# Tuning a minibinder against GDP-mannose pyrophosphatase

The starting design was a 63-residue minibinder aimed at a bacterial GDP-mannose pyrophosphatase. Every structure and binding outcome described here came from computation, and none was measured.

Target sequence: MQQNNSKLMYHCKIFEVWEEEVLFPNGKHAKQSRIDHLPTVAVIAVNAGKEIFLIKQYRNAVKKTLWEIPAGTLSSLEEPPLSCAQRELAEETGFQAGIFIPLFEGYLLPGYCNEYMYFFLAEDLFPAPLPPDEDEFIELHPTGIMQAKSLLASGKIIDAKTALGIILADNYLNKAQRVKTT

Starting binder: METIELSAAEFSSSSELFAAAWRIYREIRREYGFDRASRTRFLVDRPAGFRGADRRRLLVVVD

Predicted starting complex, target first:
């Protein structure tokens, strides 16, 4: 329920680890660890040809190159998620967008981490690159929506935020088509 | 459909323009719920490429 005995166990550039003593509703005490992380954004960028901007990025934590949608961490709690979405899109793909639609927001791994991610659909893409970070090596792969769904169905996409982003984008775009029928 | 226009000329930075747009979205979400907020679009003018006054706009459009 509530606890004030919090101990910082580890601090690095991207997160902090805390250990806390927790009193459960059944009266039992336990120590739990949690990760404190800044909010994040993910961007499903769609071009005029209805291709989703997927990227390939090596992820050291899992020792694999993954298919992903552009994503990144707010520079601080003061950076608006919308500003972060445009910045990260430019850094990772070389494009900015004239239209953003907020599709979803929520926790990614609430069992032990408070990372909260904002998902945007981005349309009306135009070239506007920003310098990437020195340690980012990202390949841009514009991918048709049907091909993206096939990558997901065949198990080639194994990043959860990317899977969710494709589903959200597909649902949004299909609803836009249906509104025109009446 | 409602449209709220923000002009870059009224803000000291692009960051403050985006912050104002996000605040409006959060107020829509708070007052009218997520369903109404999920029909919000942000229309962002392209960056200015010249040295004149920044006349870019950001539109918050609620369907």
């Amino acid at each position: 329920m509530q606890q004030n005995n919090s101990k910082l166990m580890y601090h690095c550039k991207i997160f902090e680890v805390w250990e806390e003593e927790v009193l459960f509703p059944n009266g039992k005490h336990a120590k739990q660890s949690r990760i404190d992380h800044l909010p994040t954004v993910a961007v499903i960028a769609v071009n005029a040809g209805k291709e989703i901007f997927l990227i390939k990025q090596y992820r050291n934590a899992v020792k694999k190159t993954l298919w992903e949608i552009p994503a990144g961490t707010l520079s601080s709690l003061e950076e608006p998620p919308l500003s972060c979405a445009q910045r990260e899109l430019a850094e990772e793909t070389g494009f900015q967008a004239g239209i953003f639609i907020p599709l979803f927001e929520g926790y990614l791994l609430p069992g032990y981490c408070n990372e909260y991610m904002y998902f945007f659909l981005a349309e009306d893409l135009f070239p506007a690159p920003l310098p990437p970070d020195e340690d980012e090596f990202i390949e841009l792969h514009p991918t048709g929506i049907m091909q993206a769904k096939s990558l997901l169905a065949s198990g080639k996409i194994i990043d959860a935020k990317t899977a969710l982003g494709i589903i959200l984008a597909d649902n949004y775009l299909n609803k836009a088509q249906r509104v025109k029928t009446t | 459909m409602e449209t709220i226009e923000l002009s870059a000329a009224e803000f000291s930075s692009s960051s403050e323009l985006f912050a104002a747009a996000w605040r409006i979205y959060r107020e829509i979400r708070r007052e009218y719920g997520f369903d109404r907020a999920s029909r919000t679009r942000f229309l962002v003018d392209r960056p200015a490429g010249f040295r004149g006054a920044d006349r870019r706009r950001l539109l918050v459009v609620v369907d």

The binder's first helix lay across the target, with Phe18 against the target's Leu82 and Ser83, and Trp22 against its Pro80, Pro81, Tyr118 and Phe120. Further along, Tyr25 met the target's Pro102, and Arg29 formed a salt bridge with its Glu105.

The binder's second strand, Arg41 to Val44, ran alongside the target's Gly98 to Ile101, making backbone hydrogen bonds through Phe42 and Val44. In the following loop, Arg46 paired with the target's Asp124, and both Arg46 and Pro47 leaned on its Phe126.

Each mutant was built on the incumbent, the best design up to that point, and compared with it.

## 1. P47V/L58Y

For P47V/L58Y, the prediction was severely impaired binding. The binder's Pro47 had rested on the target's Phe126, while Leu58, in the third strand, only grazed its Leu82. The mutant could not be placed reliably. A loosened loop or a crowding tyrosine might have been responsible, but the pair could not separate them.

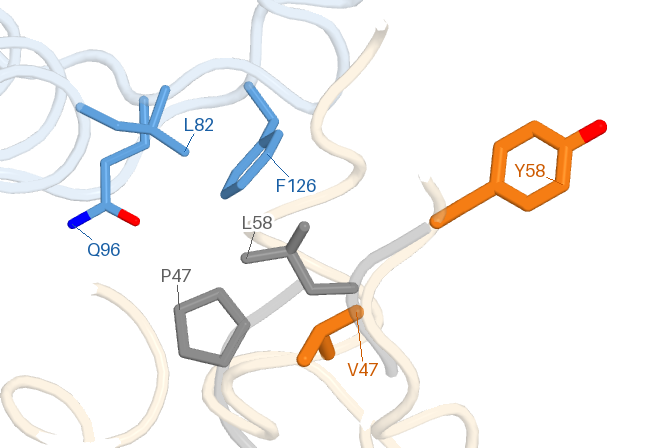
P47V/L58Y laid onto the earlier design's pose near the target's Leu82, Gln96 and Phe126, with old side chains gray, new ones orange and target residues blue. Only one of the repeated predictions is pictured each time, with dashes for its possible hydrogen bonds; the discussion ignores those that don't recur across predictions.

## 2. R41M/F42G

R41M/F42G was predicted to render the binder far less potent. Arg41 had lain against the target's Ile101, and Phe42 against its Leu82, Phe100 and Pro102. No dependable pose emerged. Glycine offers no side chain to that hydrophobic patch and favors strands poorly, though R41M may also have contributed.

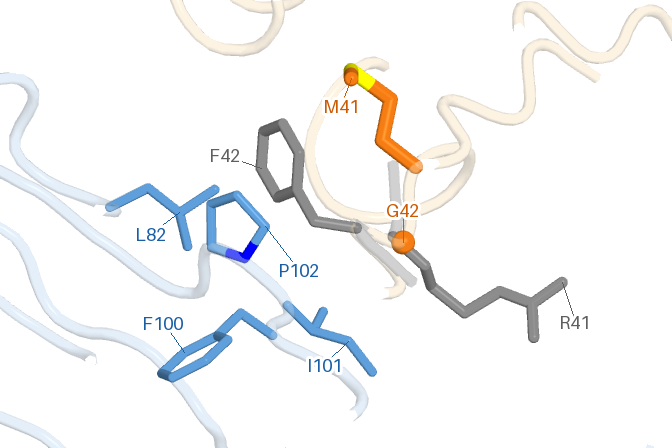
R41M/F42G beside the target's Leu82, Phe100, Ile101 and Pro102.

## 3. R41A

The R41A mutant looked like a worse binder in the model. Alanine only brushed the target's Phe100 and Ile101, suggesting that arginine's long hydrocarbon stem had been useful cover for Ile101.

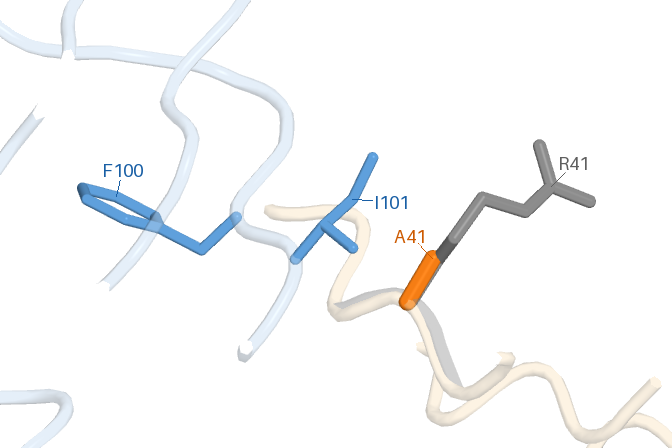
R41A beside the target's Phe100 and Ile101.

## 4. Y25V/R29S

Y25V/R29S made predicted binding much weaker, and left the pose uncertain. Both mutations shortened side chains on the first helix, removing the ring that met the target's Pro102 and the charge that paired with its Glu105. Either loss could have mattered.

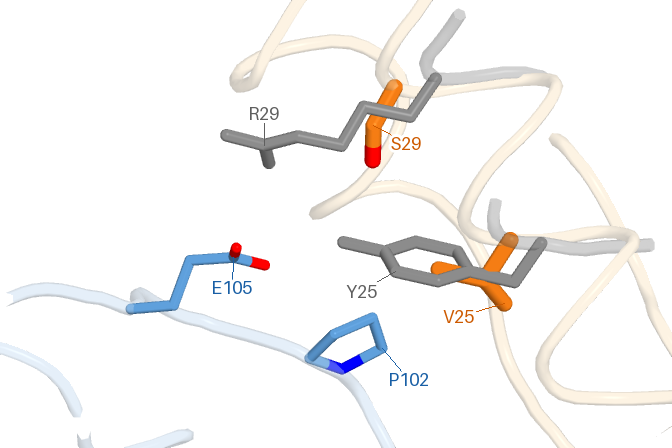
Y25V/R29S beside the target's Pro102 and Glu105.

## 5. R46E

Under R46E, the modelled interface became weaker. Arginine had reached the target's Asp124 and Phe126, whereas glutamate kept no lasting contact. Its negative charge was probably unwelcome next to the aspartate.

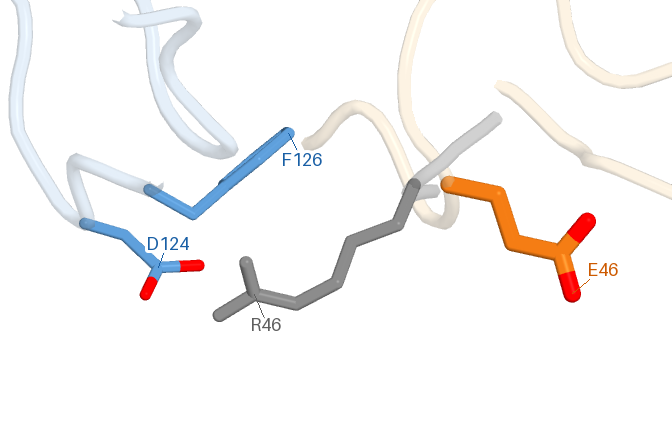
R46E beside the target's Asp124 and Phe126.

## 6. F42M

The model reported greatly impaired binding for F42M, and could not settle on a pose. Methionine is hydrophobic too, but a flexible chain apparently could not replace a broad, rigid ring against the target's Leu82, Phe100 and Pro102.

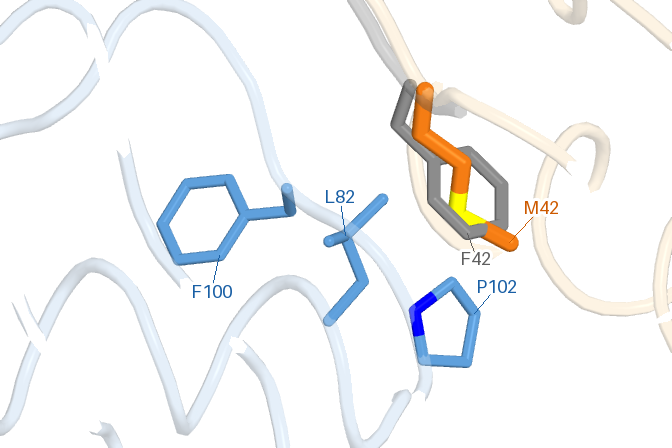
F42M beside the target's Leu82, Phe100 and Pro102.

## 7. P47Y

P47Y was expected to leave the binder less potent. Tyrosine might in principle stack with the target's Phe126, but it lost proline's contact there and found no other. Proline's constrained backbone may have held the loop in position.

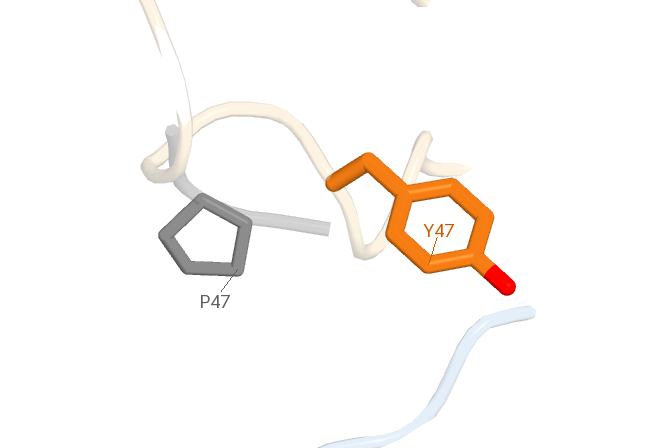
P47Y, with the old binder laid onto the new pose and no target residue near enough to draw.

## 8. L43V

In the prediction, L43V looked neither better nor worse than the incumbent. The shorter valine left the target's Ile99 and just skimmed its Gly98. Meanwhile the binder's Arg41 shifted from Ile101 to Ile99, and Phe18 replaced Trp22 against the target's Pro80. This reshuffling may have compensated, and Leu43 stayed.

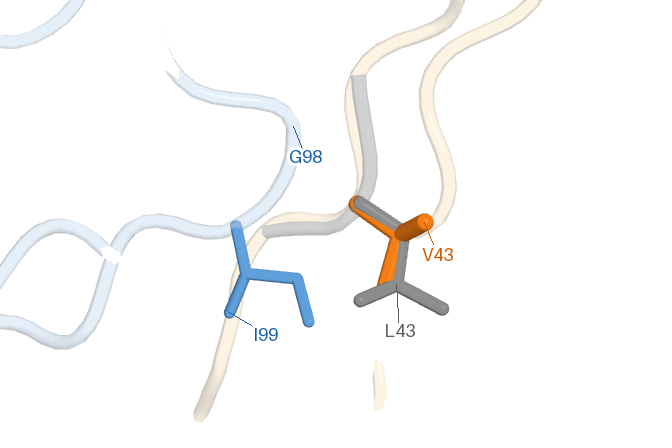
L43V beside the target's Gly98 and Ile99.

## 9. R46L

R46L made computed binding far weaker, with no trustworthy pose. Leucine cannot pair with the target's Asp124, and any affinity for nearby Phe126 evidently did not make up for it. A purely hydrophobic side chain seemed ill suited to this partly charged spot.

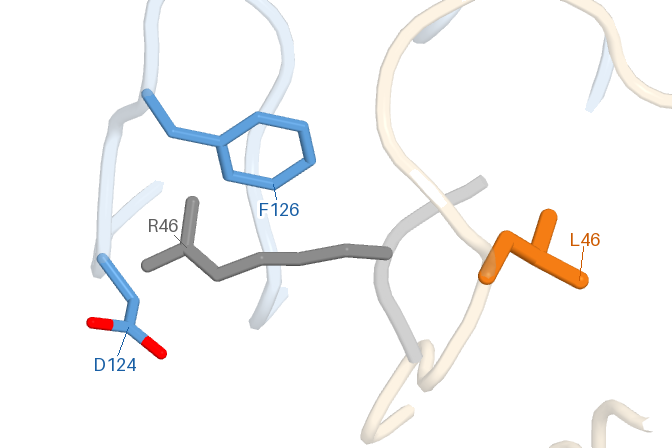
R46L beside the target's Asp124 and Phe126.

## 10. F18L/S38R

Under F18L/S38R, the predicted interface became much weaker. Yet Leu18 still met the target's Leu82 and Ser83, and Arg38, in the second helix, grazed its Ile101 and Pro102 just as serine had. The contacts did not explain the drop or single out either mutation.

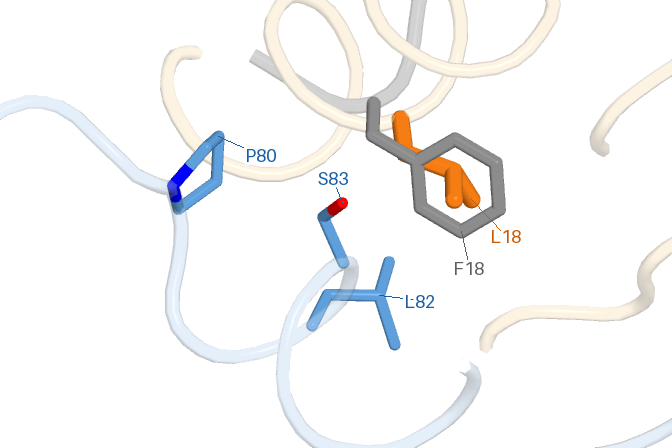
F18L beside the target's Pro80, Leu82 and Ser83.

## 11. T40I

For T40I, the model indicated improved binding, and the mutant became the incumbent. Like threonine, the loop isoleucine only lightly touched the target's Phe100, Ile101 and Pro102. The new contacts arose elsewhere: the binder's Phe18 reached the target's Pro80, and Tyr25 hydrogen-bonded to its Glu105. A more hydrophobic residue at this nonpolar edge may have helped seat the first helix.

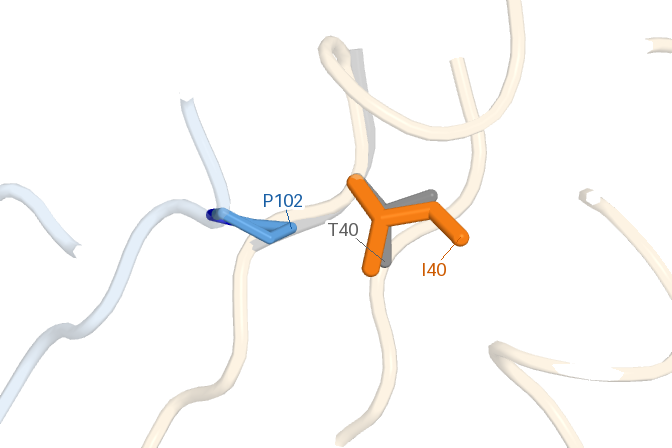
T40I beside the target's Pro102.

## 12. R46Q

R46Q was predicted to leave the binder about equally potent, and was not kept. Glutamine gave up the salt bridge and the contact with the target's Phe126, only brushing its Gly98 and Asp124. So the positive charge seemed dispensable, at least with Ile40 present. Taken with glutamate and leucine, this suggested a preference for polar, nonacidic side chains.

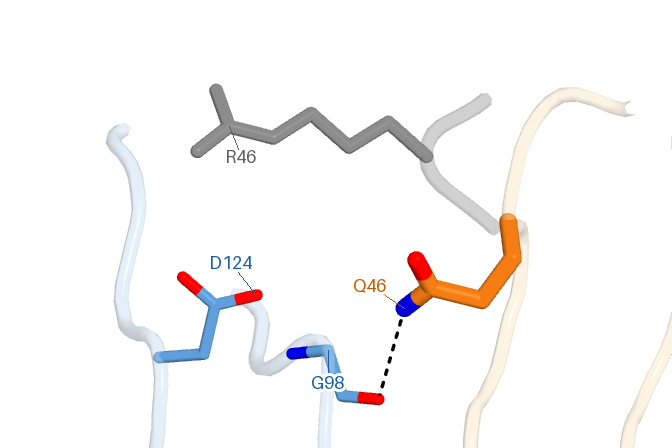
R46Q near the target's Gly98 and Asp124, with the old binder laid onto the new pose.

## 13. R29K

The R29K mutant looked like a better binder in the model and took over as incumbent. Lysine preserved the packing and salt bridge with the target's Glu105, but dropped a hydrogen bond that arginine had been making to its Tyr116. The contacts alone did not account for the gain, though lysine's compact charged tip may have suited Glu105 better.

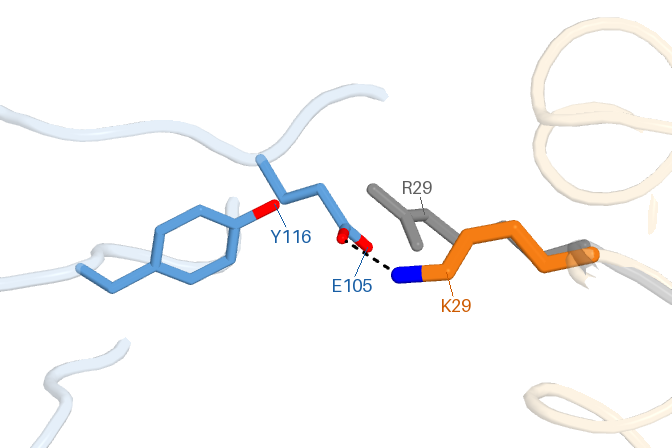
R29K beside the target's Glu105 and Tyr116.

## 14. L58Y

L58Y by itself made predicted binding much weaker. Tyrosine lost leucine's faint contact with the target's Leu82, although the binder's Val44 gained packing against its Gly98. So small a change in contacts hardly explained the result, and the bulky ring may instead have disturbed the binder's own fold.

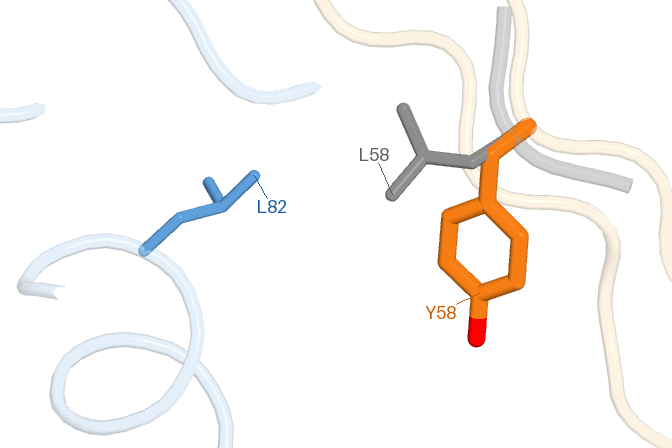
L58Y beside the target's Leu82.

## 15. E10D/S15Q

Under E10D/S15Q, the computed interface became stronger, and both mutations were carried forward. Loop position 10 had no lasting target contact before or after. On the first helix, Gln15 settled against the target's Pro80, which serine had scarcely reached, while the binder's Phe34 lost a contact with the target's Glu105. Glutamine's extra reach was a plausible cause, but neither mutation was tested alone.

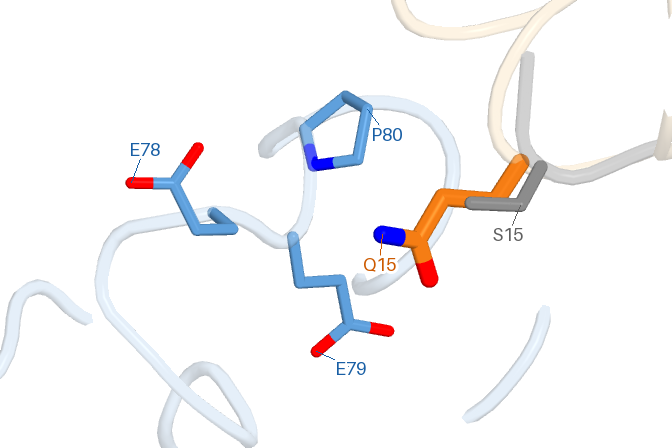
S15Q beside the target's Glu78, Glu79 and Pro80.

## 16. V62I

The prediction for V62I was essentially unaltered binding. Neither side chain at this third-strand position engaged the target, so the extra carbon presumably had little to offer. Val62 remained.

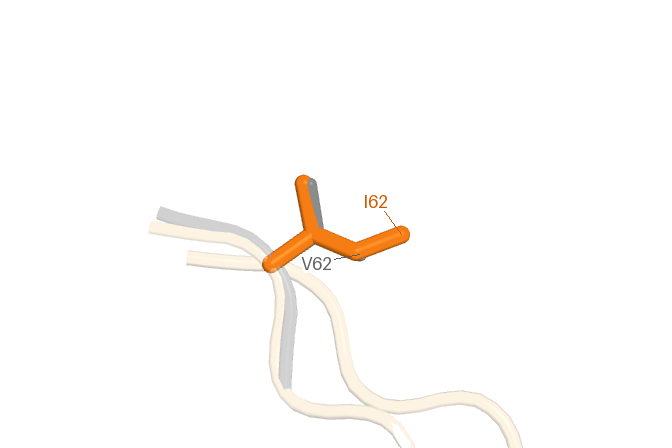
V62I, with no target residue near enough to draw.

## 17. G49A

G49A was expected to leave potency about the same, and was not adopted. This loop position stayed clear of the target as either residue. The binder's Phe34 regained its contact with the target's Glu105, without evident benefit.

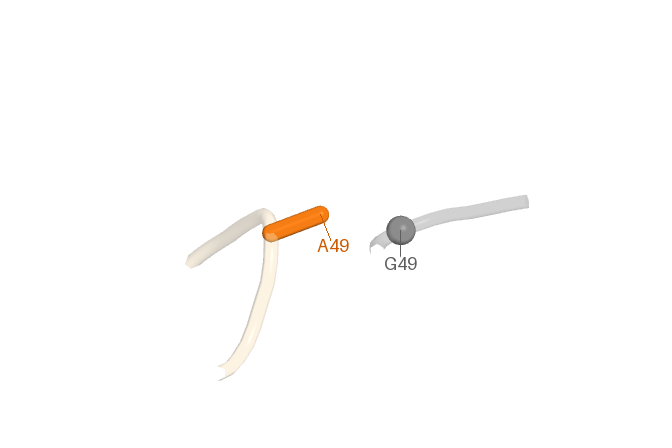
G49A, with no target residue near enough to draw.

## What the target wants

The best design was mutant 15, which carried E10D/S15Q/R29K/T40I. It had a confidently modelled interface and was predicted to bind far better than the starting design.

Final binder: METIELSAADFSSSQELFAAAWRIYREIKREYGFDRASRIRFLVDRPAGFRGADRRRLLVVVD

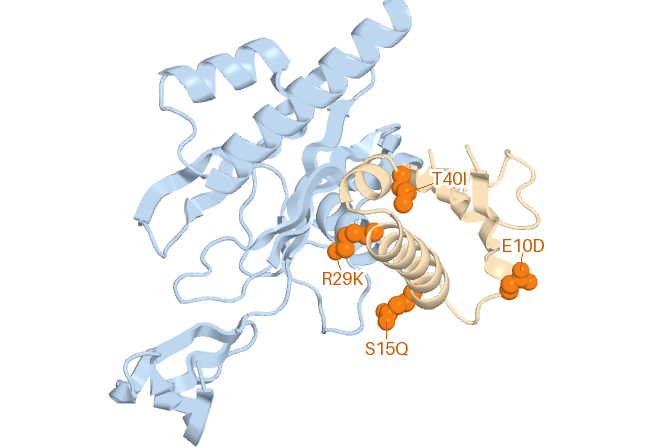
The whole final complex, with the target pale blue, the binder pale orange and side chains that differ from the start as orange spheres.

The predictions favored a binder strand paired with the target's Gly98 and Phe100 through Val44 and Phe42, with an aromatic ring at 42 covering the target's Leu82, Phe100 and Pro102. Nearby, they preferred isoleucine at 40 and a long side chain at 41, and accepted leucine or valine at 43. The following loop did best with proline at 47 and arginine or glutamine at 46, facing the target's Asp124.

On the first helix, the favored design laid Phe18, Trp22 and Tyr25 across the target's largely nonpolar surface, although none was mutated alone. Gln15 reached the target's Pro80, and position 29 offered its Glu105 a positive charge, preferably lysine. The second helix added Phe34 against the target's Leu103 and Phe104.

The predictions argued against methionine at 42, alanine at 41, glutamate or leucine at 46, tyrosine at 47 or 58, and shortening 25 and 29 together. Small substitutions away from the target, at 49 and 62, offered no predicted gain.